# Side-chain replacements in a minibinder against the UPF0102 protein NCTC11190_00252

The target, UPF0102 protein NCTC11190_00252 from Rikenellaceae: MTGRIDIGMQGEELAAAYLSAWGWSIAARRWRDGTPHGLKTDIDIVALSPDGVYHFVEVKTRTAAPGPDRRPEAAVTPAKAQRMIRAAERYMAAGKLDGEIAIDLIAVVLDGGSETPVIRYYADVAR

The starting design, a 64-residue minibinder: MSYRISLLVNGEPRRVRPSDDPDIGEFTVPLRPTPEEIAEALARNITALAEEAGLDVDVTVRRL

Co-folded model of the target and the binder:
Amino acid sequence: MTGRIDIGMQGEELAAAYLSAWGWSIAARRWRDGTPHGLKTDIDIVALSPDGVYHFVEVKTRTAAPGPDRRPEAAVTPAKAQRMIRAAERYMAAGKLDGEIAIDLIAVVLDGGSETPVIRYYADVAR
Amino acid sequence: MSYRISLLVNGEPRRVRPSDDPDIGEFTVPLRPTPEEIAEALARNITALAEEAGLDVDVTVRRL
Repeated sequence: MTGRIDIGMQGEELAAAYLSAWGWSIAARRWRDGTPHGLKTDIDIVALSPDGVYHFVEVKTRTAAPGPDRRPEAAVTPAKAQRMIRAAERYMAAGKLDGEIAIDLIAVVLDGGSETPVIRYYADVAR
Repeated sequence: MSYRISLLVNGEPRRVRPSDDPDIGEFTVPLRPTPEEIAEALARNITALAEEAGLDVDVTVRRL
């Protein structure tokens, strides 16, 4: 009945498909590190790049804003970065995984139903 | 399903990453595209950008 698309879910779907198009494997989506709730996901996407690095990806989705600069701020807050690092460590520990990890951001800008999304990938945003 | 995008520039293999060019991610696809549709759009966009730069490129897409 109601078919309104959740903009955040659409952006996350786009981000996952984008990474898959590059040959990355999606290891998890909307992963939570087991903290009591329940409220929000700790990591939007966990992906494994072809060179064996686990990427922990924050997805920021918004509708298009008119204007000369369509590039969103490519940073996460220090508090968010810290939460992402802890969640990534717990993911690796829970899976008994070792190896390099990366904390990244994908910005998705949608044009209110447009077929011209803008997807920008920002590596290493949790320095 | 995932894909591999292979790029030759003037006959030489070149690595392309999602983060290399902000214009790579600006393309036309359906609202809920499959990874294949995105890979094909990326291949077209990479080709167009390279042609604008005067480079001789060969872009292929393979299902893994």

The site comprised a target helix bearing L14, A17, Y18, S20, A21 and W22, the turn after it at G23 and W24, and a stretch from E115 to Y121 that ran from a loop into a strand. The binder laid its own helix against the target helix through P35, I38, A39 and L42, while its N-terminal residues met the turn. A long binder loop placed P18 among the target's aromatic side chains and then followed the target strand.

Every structure described here, and every gain, loss or absence of change in binding, was computed rather than measured. Each variant was made from, and compared with, the best design at that point, called the parent.

1. The variant carrying S2R and P33A was predicted to bind far more strongly than its parent, the starting design. Binder S2 had touched only target G23, whereas the longer arginine also reached S20 and S25 and hydrogen-bonded to the G23 backbone. Binder P33 had rested on target L14, which the alanine only grazed. The binder loop also shifted: E26 gained a salt bridge to target R120, F27 took over from G25 in bonding to the backbone of target I119, and V29 lost its backbone bond to target E115. Either the arginine's reach or the reseated loop could have helped, and neither replacement was tested alone. Both were carried forward.

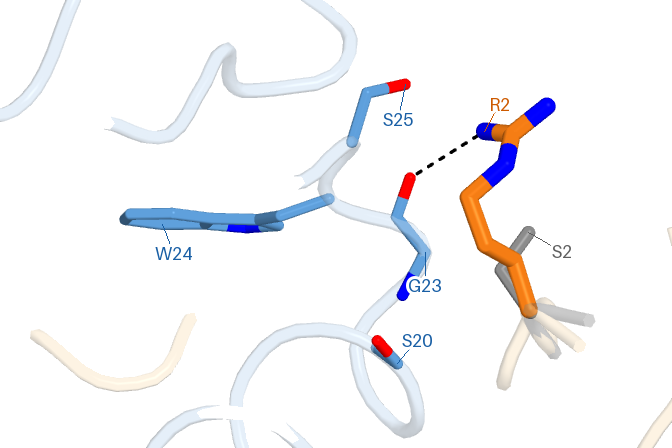
S2R beside target S20, G23, W24 and S25, with the old side chain in gray, the new one in orange and target residues in blue. The close-ups each come from a single predicted structure, whose polar contacts are dashed; only those that persist from model to model count as bonds in the text.

2. The modelled interface after V16W was plausibly less stable. Like the valine, the tryptophan lay against target W22. Elsewhere, binder R17 gained a salt bridge to target D51, and binder E26 lost contact with target V118. The large ring found no additional partner and may have displaced the loop instead. V16 was retained.

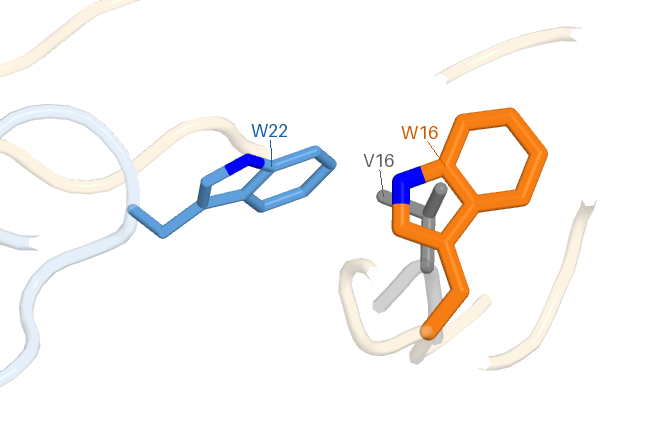
V16W beside target W22.

3. What P18Y did was sharply reduce predicted binding. The binder's proline had nestled among target Y18, W22, W24 and Y121. The variant could not be placed reliably on the target, so its contacts were unknown. Proline stacks well against aromatic faces and restrains its own backbone, and a tyrosine may have forfeited both the compact fit and the loop's shape. The parent was kept.

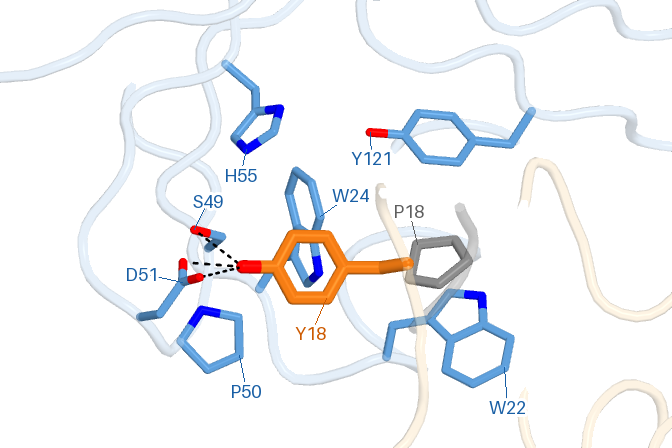
P18Y with nearby target residues, including W22, W24, D51, H55 and Y121.

4. For the variant combining V16F and S19I, computed binding was weaker than the parent's. In the binder loop, phenylalanine kept the valine's contact with target W22, and isoleucine pressed against target Y121 and A123, which the serine had only brushed. As with V16W, binder R17 paired with target D51 while binder E26 left target V118. The recurrence suggested that an aromatic ring at position 16 disturbed the loop, although the effect of S19I could not be separated. Neither replacement was kept.

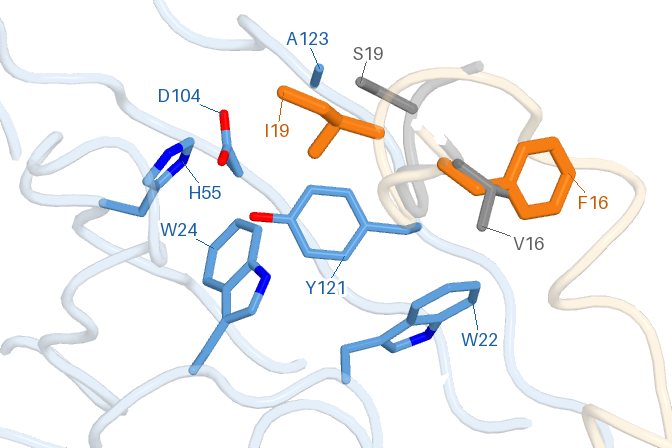
V16F and S19I with target residues including W22, W24, Y121 and A123.

5. After D21S, the predicted interface was plausibly more stable. Neither aspartate nor serine at this binder loop position made a lasting contact with the target, and the only contact change was that binder L31 no longer leaned on target E115. The contacts therefore did not explain the gain, though removing a charge may have eased the loop's conformation. D21S was carried forward.

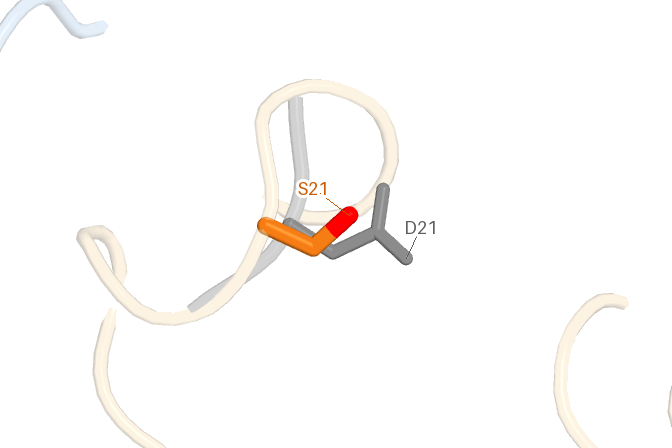
D21S in the binder, with no target residue near enough to be drawn.

6. The effect of P30L was to cut predicted binding severely. Both proline and leucine merely skimmed target L14, E115, T116 and P117. Binder F27 even gained contact with target I119, as did binder L31 with target E115, so the contacts gave no reason for the decline. The proline may have served to hold the loop in shape, which a more flexible leucine would do poorly. P30 stayed.

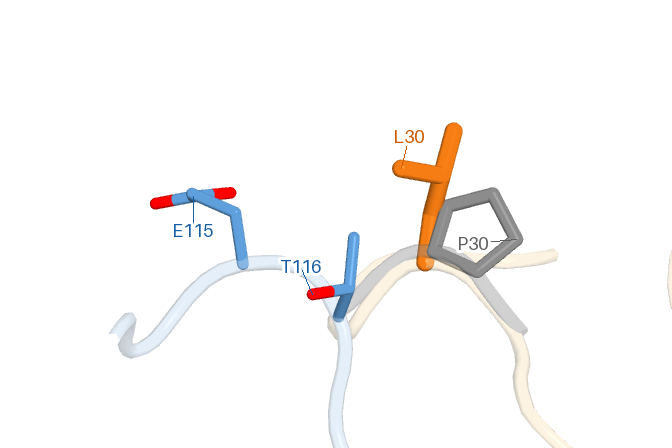
P30L beside target E115 and T116.

7. The variant with P18I and L31K was expected to bind far more weakly than the parent. No dependable model of the complex emerged. In the parent, binder P18 had occupied the aromatic cluster, while L31, further along the loop, had lain against target Q10 and P117 and shared a backbone hydrogen bond with target E115. A branched residue in the cluster or a charge in place of the leucine could each have been responsible. Both were discarded.

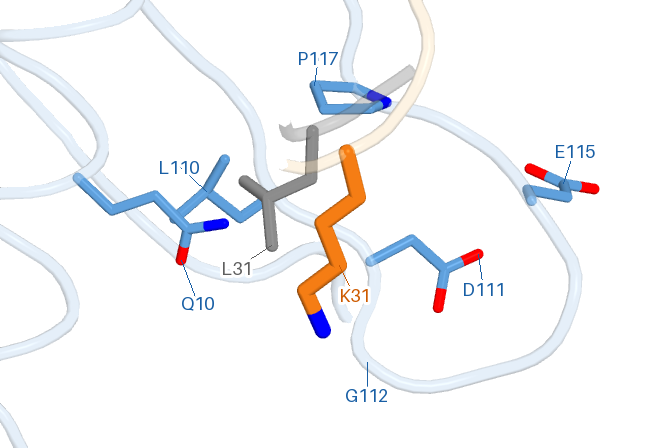
L31K with target residues including Q10, L110, E115 and P117.

8. The computed interface after R15E was plausibly as stable as before. The arginine, in the binder loop, had formed a salt bridge with target D51, whereas the glutamate found no regular partner. Binder L31 regained its packing against target E115. Since even a charge reversal was tolerated, the bridge probably contributed little, as is common for ion pairs that compete with water. The parent remained unchanged.

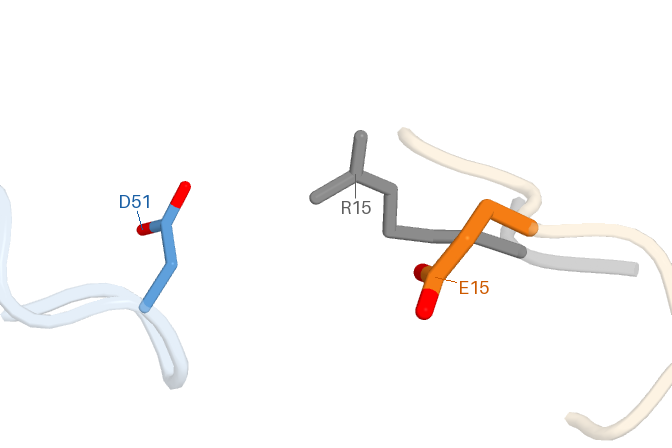
R15E beside target D51.

9. What G25L and L31K did together was greatly reduce predicted binding. Binder G25 had lain just within reach of target Y18, I119, R120 and Y121, and binder L31 against target Q10 and P117, but the variant's bound arrangement was too uncertain to compare. Leucine may have lacked the room or backbone freedom that glycine had, and lysine may have suited the nonpolar ring of P117 poorly. L31K had now appeared in two unfavorable pairs, but never alone, so its share was unresolved. Neither replacement was adopted.

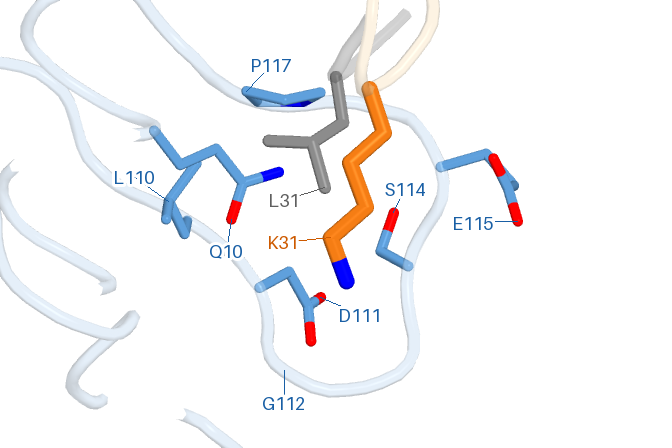
L31K with target residues including Q10, L110, S114, E115 and P117.

10. Predicted binding of the E26M variant was on par with that of the parent. Methionine preserved this loop position's packing against target V118 and R120 but gave up the salt bridges to R71 and R120. The backbone bond between binder F27 and target I119 also disappeared, as did the contacts of binder P18 with target Y18 and binder V29 with target I119. These losses left the neutral result unexplained, although methionine is less costly than glutamate to remove from water and may have compensated in that way. E26 was retained.

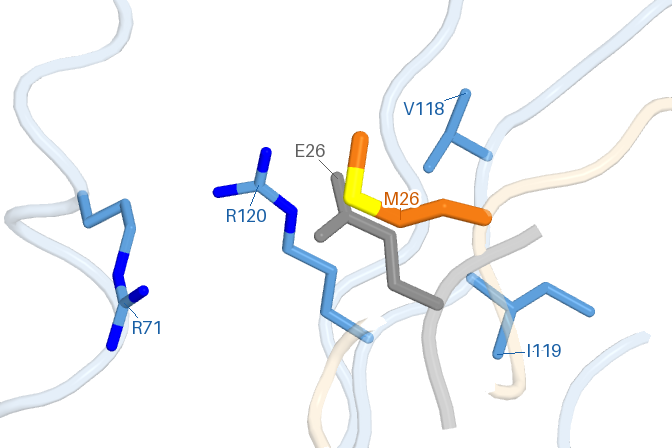
E26M with target R71, V118, I119 and R120.

11. With P18M, the interface was plausibly far less stable in the prediction. The proline's seat among target Y18, W22, W24 and Y121 gave way to a complex too uncertain to interpret. Methionine is nonpolar and often favors aromatic neighbors, so hydrophobicity alone appeared insufficient here. The parent kept its proline.

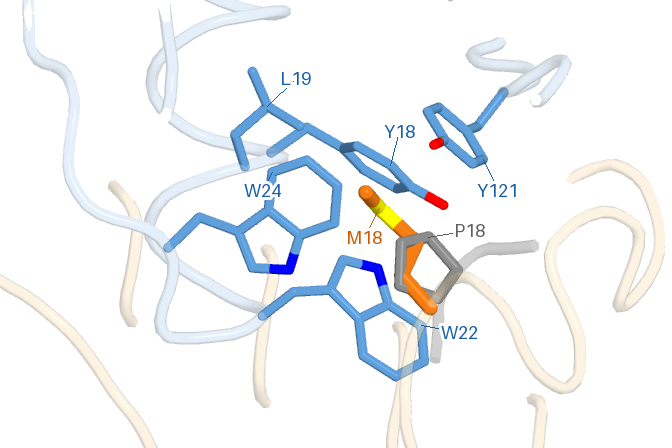
P18M with target Y18, L19, W22, W24 and Y121.

12. L42Y lowered computed binding by a wide margin. On the binder helix, tyrosine touched target W22 just as leucine had, but the surrounding contacts changed. Binder I24 left target W22, binder V29 left target I119, and binder E26 lost its salt bridge to target R71. New contacts, among them binder S19 with target Y121 and binder P35 with target A21, evidently did not compensate. The longer, rigid side chain may have wedged the surfaces out of alignment. L42 stayed.

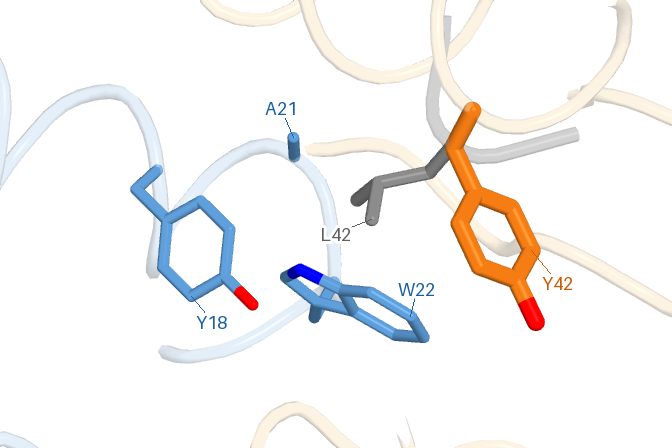
L42Y beside target Y18, A21 and W22.

13. The P18V variant was predicted to bind far more weakly than the parent. Valine is close to proline in size, yet no trustworthy placement on the target was found. Since aromatic, flexible and small branched side chains had all fared alike, excess bulk could not be the whole explanation. The likelier inference was that the aromatic cluster favored proline's particular ring and the backbone geometry it imposed. The replacement was dropped.

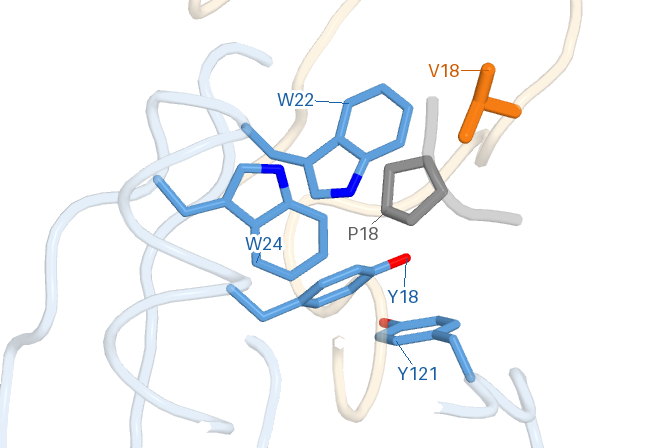
P18V, laid onto the parent's pose, with target Y18, W22, W24 and Y121.

14. The modelled interface after F27V was plausibly more stable. The binder's phenylalanine had lain against target Y18 and shared a backbone hydrogen bond with target I119. Valine kept both interactions and added packing against I119, while the backbone of binder G25 gained a hydrogen bond to target Y18. A smaller, β-branched residue favors an extended backbone and may have let the loop settle closer to the target strand. F27V was carried forward.

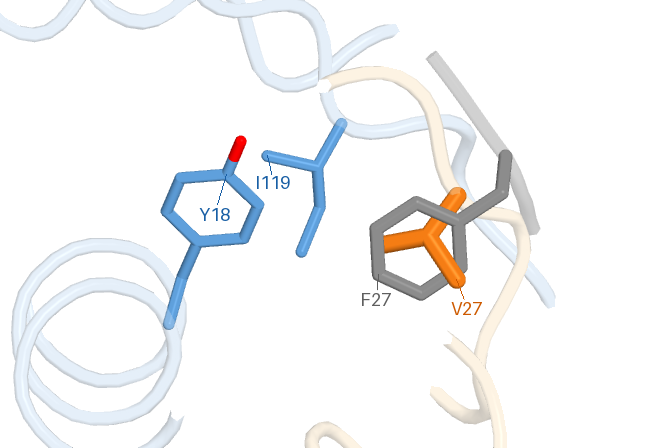
F27V beside target Y18 and I119.

15. The joint effect of P35V and A39E was a steep fall in predicted binding. On the binder helix, valine kept the proline's contacts with target A17 and S20 and added A21, while glutamate took the alanine's place against A21. Binder R2, however, lost its hydrogen bond to target G23 and its packing against G23 and S25. A carboxylate facing a small nonpolar residue, or the removal of a proline near the start of the helix, could have shifted the binder, but the two were not tested separately. Neither was kept.

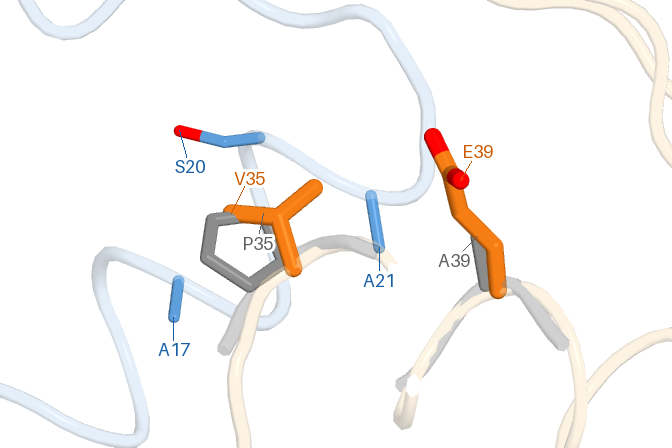
P35V and A39E with target A17, S20 and A21.

16. For the Y3T variant, computed binding was about equal to the parent's. In the binder's first strand, threonine preserved the backbone hydrogen bonds to target S20 and G23, and exchanged the tyrosine's packing against target A21 for a hydrogen bond to that residue's backbone. Binder R2 lost contact with target S25. Position 3 seemed to act mainly through its backbone, which either residue could supply. Y3 was retained.

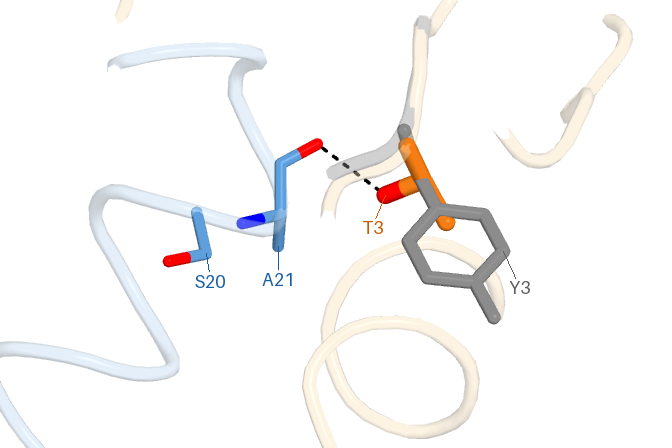
Y3T beside target S20 and A21.

The best design overall was variant 14, which carried S2R, D21S, F27V and P33A. It was predicted to bind far more strongly than the starting design, and its interface was modelled with confidence.

Its sequence: MRYRISLLVNGEPRRVRPSDSPDIGEVTVPLRATPEEIAEALARNITALAEEAGLDVDVTVRRL

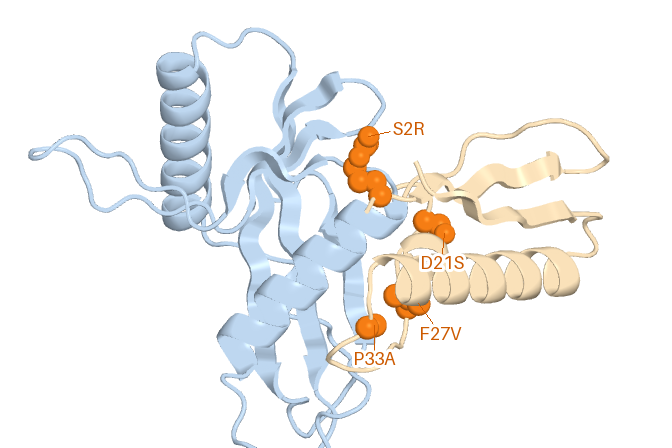
The whole final complex, with the target in pale blue, the binder in pale orange and the side chains that differ from the start as orange spheres.

The predictions favored a binder that met the target's aromatic residues with compact nonpolar side chains. The clearest preference was for proline at binder position 18, set among target Y18, W22, W24 and Y121. Binder I5, V16, I24 and L42 gathered around target W22, and aromatic replacements at 16 and 42 were unfavorable in the variants tried. At binder position 27, valine suited target Y18 and I119 better than phenylalanine did. Binder P35, I38 and A39 covered the target helix around A17 and A21.

Backbone hydrogen bonds secured both edges of the modelled site, joining binder Y3 to target S20 and G23, and binder V27, V29 and L31 to target I119, P117 and E115. The predictions also favored arginine at binder position 2 together with alanine at 33, as well as serine at 21 and proline at 30, although the last two had little or no contact with the target. The salt bridges of binder R15 or E26, or the ring of Y3, could be given up at little predicted cost. The changes to avoid, on these estimates, were replacing binder P18 or P30, crowding target W22 with larger rings, and introducing the pairs G25L with L31K or P35V with A39E.